Designing a nanobody against a pseudomurein-binding repeat protein

The target was a pseudomurein-binding repeat protein from Methanobacteriaceae, or possibly one domain of it: MTYLTLDEYREMVNEIIEIRNTTGEMPEYAQICNITIPRENYCNMIERVNKFILEMGRSPRSIEIG

The starting binder was a nanobody (VHH): QLQLVESGGGLVQAGGSLRLSCTASGFTLEQGWFRQGPGKEREFVASILALTGRIYYADSVKGRFTISRDNAKNTLYLQMNSLKSEDTAVYYCAAISNYPKLESSPGDSGLYWGKGTRVTVSS

In silico complex, binder last:
């Protein structure tokens, strides 16, 4: 079972945003903690987290990869 | 620094309508509306998720409120119809544009908040 901590998740997303701002496109993969996460998976993670934040007003404690 | 400015609040009779606006000073990924009634905790009202375009509503406002966004103007809207006295609250715009570094904001949800706009529904 594979999860990111909130710290790891935020680092991953901030790197994705930086790459998009530099290249104009979302990367095909994200790298975090020596784990490679395909775009479909990290987009699903971002959608779930942002929905949680907007509904609950707080961040989740951990985020499942996938 | 992302800034959010709400407008459109005011006094309205029950059964009436109001349209709230929220203009963002920069790029936003996700946005939503929250409200806080007298003596209550802030509660979720509605949101739009940028990746899918999916829209969510609190059960208490479904069918009466409509959230929408004008991307060119960086503006989020909340159309509030069939207003009830229970809708009386300060309405807050919220947005996610990036995530703060944990060293500077360890408990931060990544939400930016407006100062709010007051809606009062009289009977």

The site was largely helical, mixing hydrophobic target residues such as I17, I53 and L54 with polar ones such as R10, N14, E47 and N50. Binder residues F34, I96 and L111 covered target I53 and L54, binder E30 hydrogen-bonded to target N50, and binder T52 and R54 held target E47. Numbering runs sequentially along each chain, not by an antibody scheme.

All structures and binding outcomes here were predicted by computation, and none was measured. Each variant changed binder residues in the working design, the best one up to that point.

The first variant combined L102I and P106G, at positions with no lasting hold on the target. It ranked better and became the working design. Neither new residue made steady contact, but the backbone of binder A50 gained a hydrogen bond to target R20. The benefit was probably indirect, perhaps through altered loop shape.

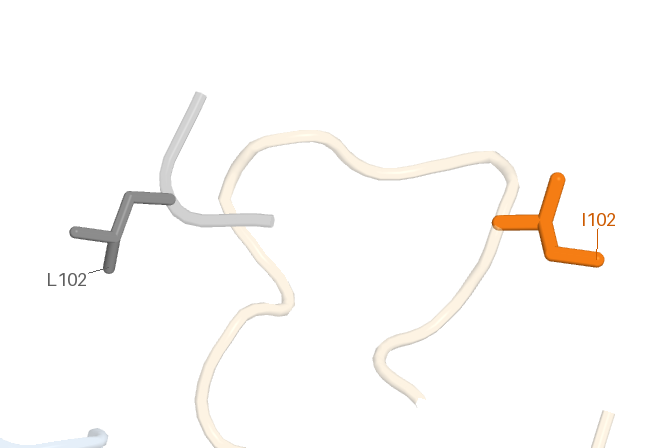
L102I, with the earlier binder overlaid on the new pose and the old side chain gray and the new orange; target residues, blue in close-ups, are too distant to appear. Each close-up shows one of several predicted models, with close polar atoms joined by dashes; the description keeps to bonds found in a majority of the models.

The second variant carried E30D, L49R and L111I. E30 had hydrogen-bonded to target N50, L49 had grazed target I46, E47 and N50, and L111 had rested on target I53. Predicted affinity was lower, and the changes were dropped. The binder could not be placed reliably; the shorter aspartate may have fallen short of target N50.

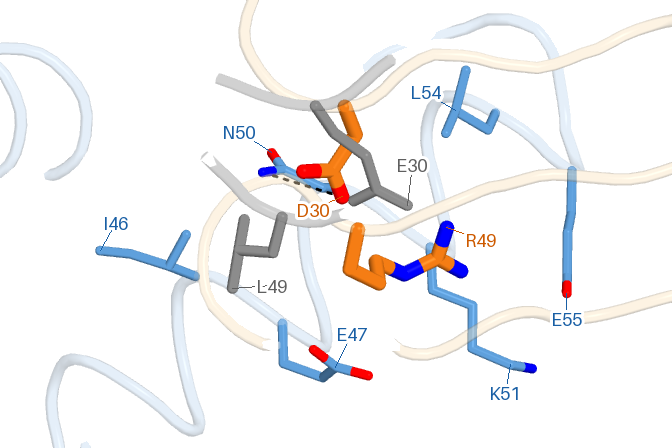
L49R and E30D near target I46, E47, N50 and L54.

Next came L51F and I96L. L51 had lain against target R20 and M26, and I96 against target N50, I53 and L54. This pair ranked worse and was set aside. Its contacts were uncertain, but since both changes preserved hydrophobicity, shape may have mattered.

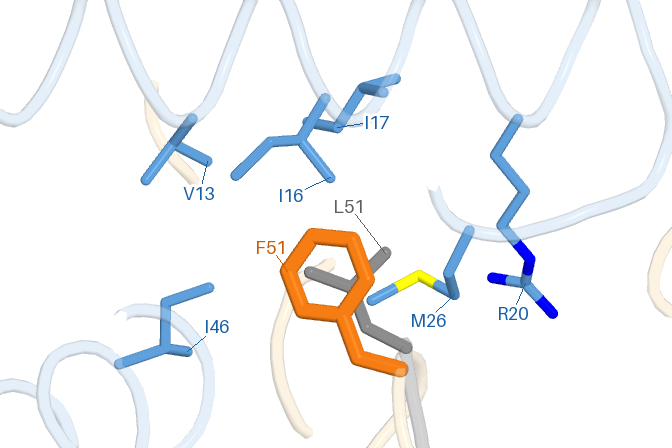
L51F among target I17, R20, M26 and I46.

L29M and S109Y replaced residues touching target V13 and R58, respectively. Together they were predicted to weaken binding, so the working design stood. No dependable arrangement emerged, and crowding by the longer side chains was only one possible cause.

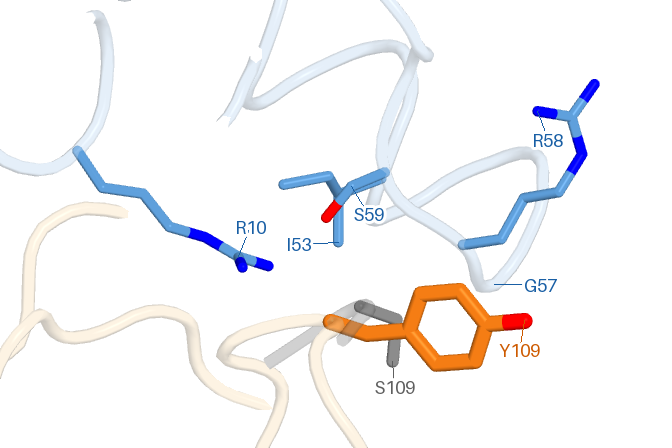
S109Y beside target G57, R58 and S59.

The fifth variant paired L51Q with N98Y. L51 had met target R20 and M26, while N98 had nestled against target R10 and V13, hydrogen-bonding to the R10 backbone and to target N14. Predicted binding was weaker, and neither change was kept. The complex was poorly defined, but glutamine would offer less hydrophobic surface, and tyrosine could hardly reproduce asparagine's compact bonding geometry.

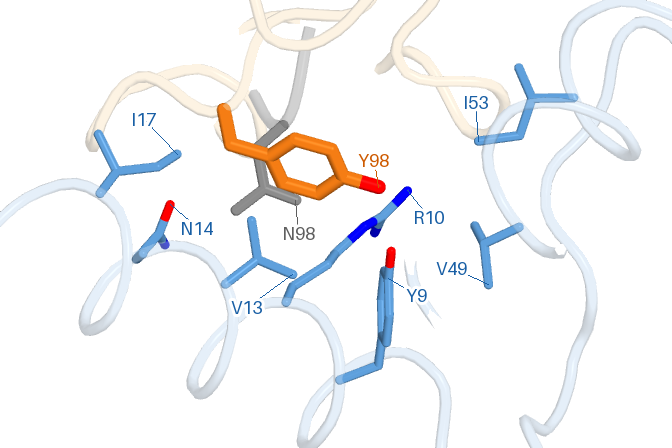
N98Y near target R10, V13 and N14.

I96L was then combined with P100Y. I96 had covered target N50, I53 and L54, and P100 had leaned on target R10. The variant ranked worse and was discarded, with no trustworthy placement. Two setbacks involving I96L hinted that isoleucine's branching suited this patch, although the change was never tested alone.

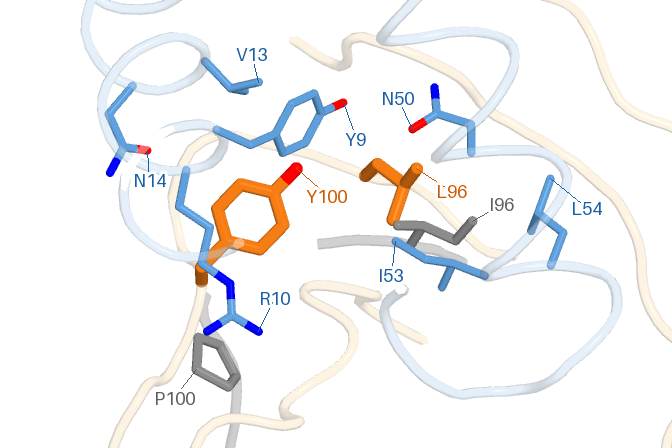
I96L and P100Y with target R10, N50, I53 and L54.

The seventh variant made N98D and Y99F. Both old residues had hydrogen-bonded to target N14, and N98 also to the target R10 backbone. Predicted affinity fell, leaving the working design in place. New contacts could not be assigned, but aspartate lacks the amide hydrogens needed to donate a bond to a backbone carbonyl, a plausible cost.

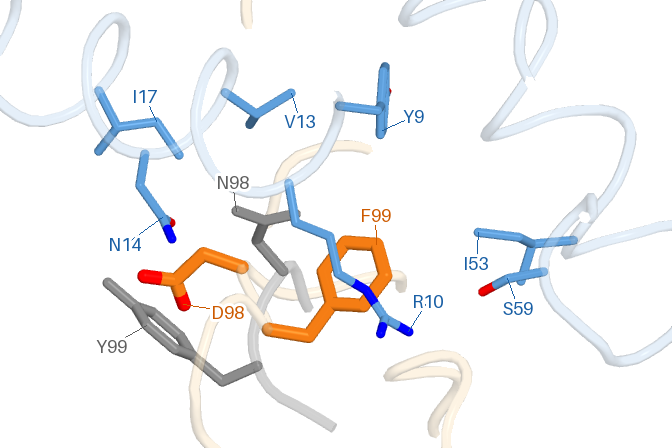
N98D and Y99F near target R10, V13 and N14.

L51V and D108T followed. L51 had contacted target R20 and M26, and the D108 backbone had hydrogen-bonded to target R10 and S59. Predicted binding was about the same, and the changes were not adopted. V51 still reached target M26, whereas T108 only brushed target S59. The lost contacts were apparently dispensable or offset elsewhere.

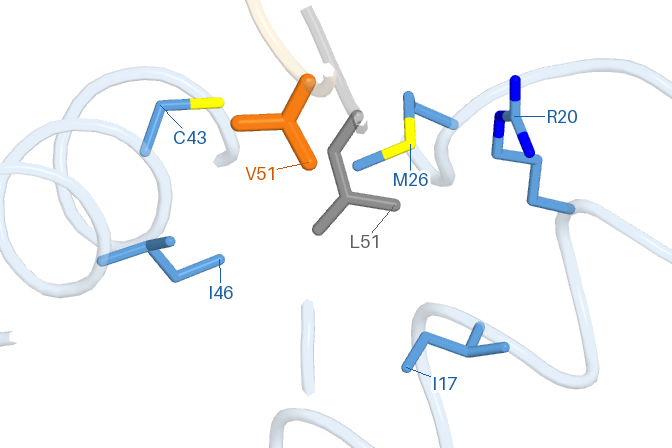
L51V near target R20, M26 and I46.

The ninth variant introduced I96Q and P100D, where I96 had sat on target N50, I53 and L54 and P100 on target R10. It ranked far worse and was dropped. Its geometry was unreliable, but a polar amide probably suited that largely hydrophobic patch poorly. The aspartate may also have contributed.

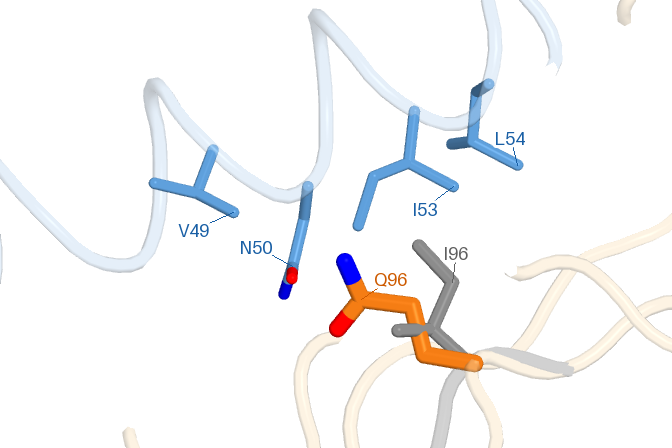
I96Q, with the variant overlaid on the earlier design's pose, beside target N50, I53 and L54.

L49I and D108G altered a residue skimming target I46, E47 and N50 and another whose backbone bonded to target R10 and S59. Predicted binding weakened, and the working design was retained. No clear binding mode appeared. Glycine may have loosened the loop, or isoleucine's branching may have fitted poorly at position 49.

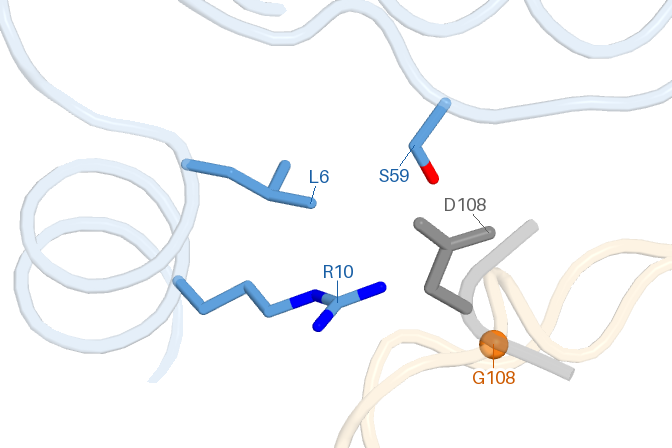
D108G with target L6, R10 and S59.

The eleventh variant combined E30Q, A50R and N98W. All three old residues had made hydrogen bonds: E30 to target N50, the A50 backbone to target R20, and N98 to target R10 and N14. It ranked worse and was not kept. Although its placement was doubtful, the result again fitted a preference for asparagine at binder position 98.

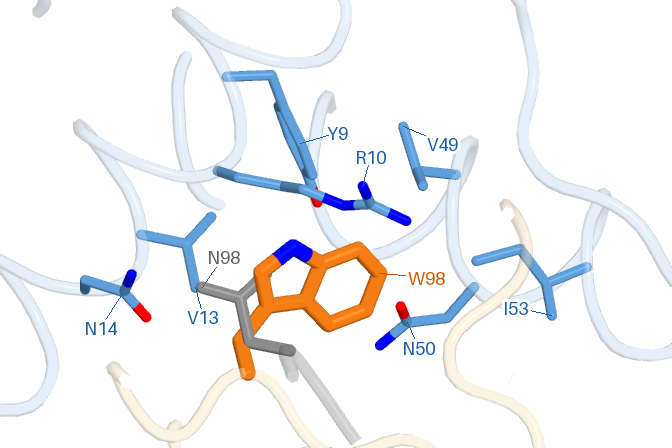
N98W among target Y9, R10, V13 and N14.

Y56K was next paired with Y99F. Y56 had lightly touched target E47, and Y99 had hydrogen-bonded to target N14. Predicted affinity was higher, and both changes entered the working design. K56 made no persistent contact, F99 only grazed target N14, and binder L51 shifted from target R20 to I16. These contacts did not explain the gain, but they came with a tolerated Y99F, suggesting that N98D had been the seventh variant's liability.

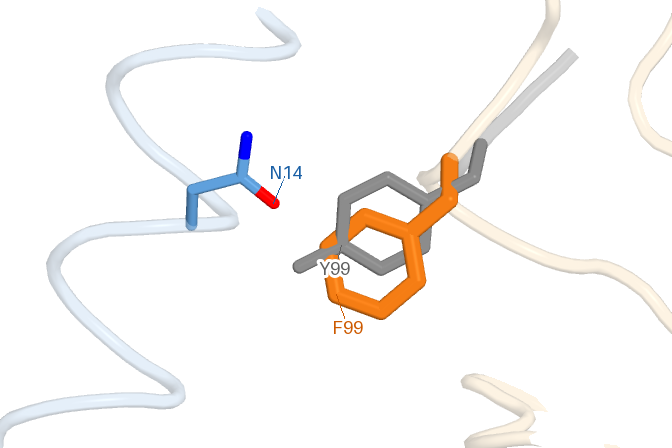
Y99F beside target N14.

F27S and L111E replaced side chains lying on target I17 and on target I53 and L54, respectively. Predicted binding was far weaker, and both were rejected. The model gave no reliable complex. Serine would remove most of one hydrophobic contact and glutamate would put charge against another, so either could have been costly.

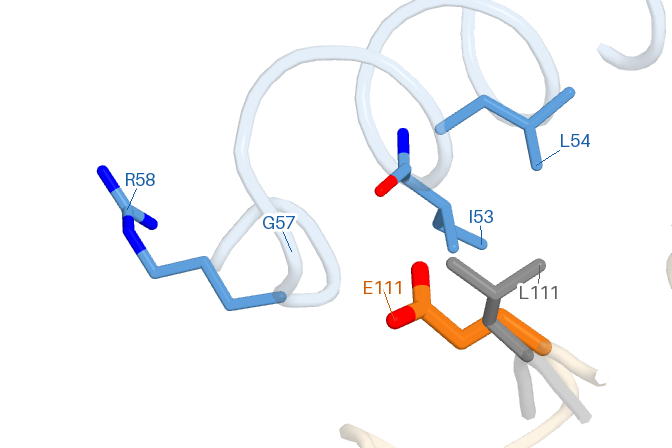
L111E near target I53, L54, G57 and R58.

The fourteenth variant carried L49F and L111Y. L49 had been in marginal contact with target I46, E47 and N50, while L111 had covered target I53 and L54. It ranked far worse, so the working design stayed. Its contacts were unresolved, but one or both positions may have lacked room for an aromatic ring.

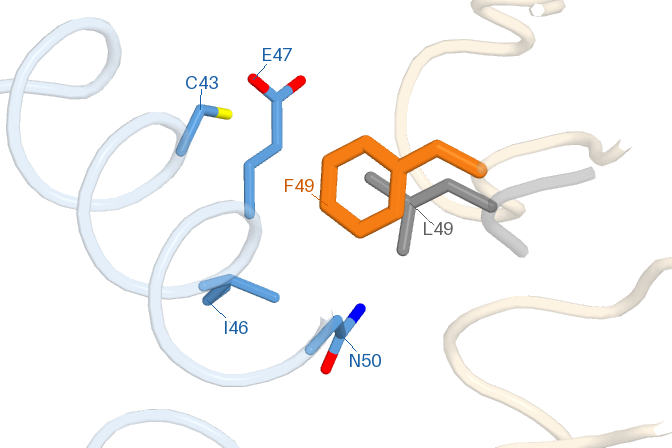
L49F near target C43, I46, E47 and N50.

Another variant brought together L49N, K56Y and E103Y. L49 had brushed target I46, E47 and N50, while K56 and E103 had no regular partners. Predicted affinity was far higher, and all three changes were carried forward. N49 kept the same light contacts, Y56 grazed target K51, and Y103 found no steady partner. Elsewhere, the binder L29 backbone gained a hydrogen bond to target N50, binder E30 reached target L54, binder L51 returned from target I16 to R20, and binder S109 left target R58. Asparagine may have suited its partly polar surroundings, but no single change could be credited.

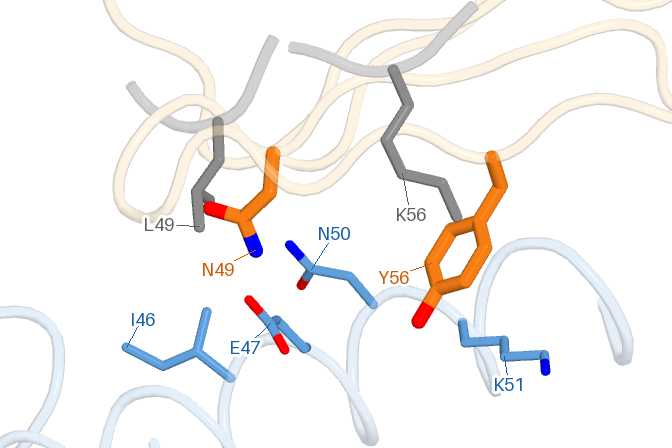
L49N and K56Y with target I46, E47, N50 and K51.

Q31T, F99Y and P100G changed three residues that by then had no stable target contact. They were predicted to weaken binding greatly and were not retained. T31 still lacked a partner, G100 skimmed target N14, and Y99 lay against target Y9, R10 and V13, its backbone bonding to target N14. Binder A50 and S109 regained their contacts with target R20 and R58. However, binder N98 lost its hold on target R10, and binder L29 its bond to target N50. Those losses may have outweighed the added contacts.

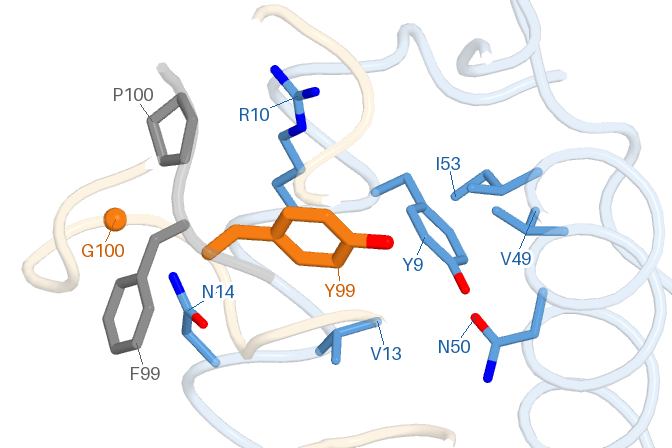
F99Y and P100G near target Y9, R10, V13 and N14.

The fifteenth variant was the best overall, ranking far better than the start, with a confidently predicted interface. It carried L49N, Y99F, L102I, E103Y and P106G, with position 56 restored to tyrosine: QLQLVESGGGLVQAGGSLRLSCTASGFTLEQGWFRQGPGKEREFVASINALTGRIYYADSVKGRFTISRDNAKNTLYLQMNSLKSEDTAVYYCAAISNFPKIYSSGGDSGLYWGKGTRVTVSS

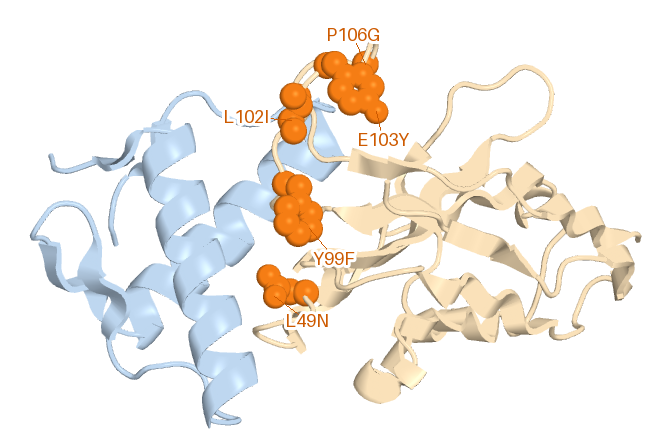
The final complex, with the target pale blue, the binder pale orange and side chains differing from the start as orange spheres.

Against this target, the predictions favored hydrophobic cover: binder F34, I96 and L111 over target I53 and L54, binder F27 and L29 on target I17 and V13, and an aliphatic binder residue 51 by target M26. Around these they favored well-placed polar groups, with binder N98 bridging target R10 and N14, binder E30 and the L29 backbone bonding to target N50, binder T52 and R54 holding target E47, and binder D108 forming a salt bridge with target R10. The backbones of binder D108 and S109 engaged target S59. Although changes were always tested in groups, the predictions argued against polar or charged replacements at binder positions 27, 96 and 111, bulky ones at 49, and replacing N98.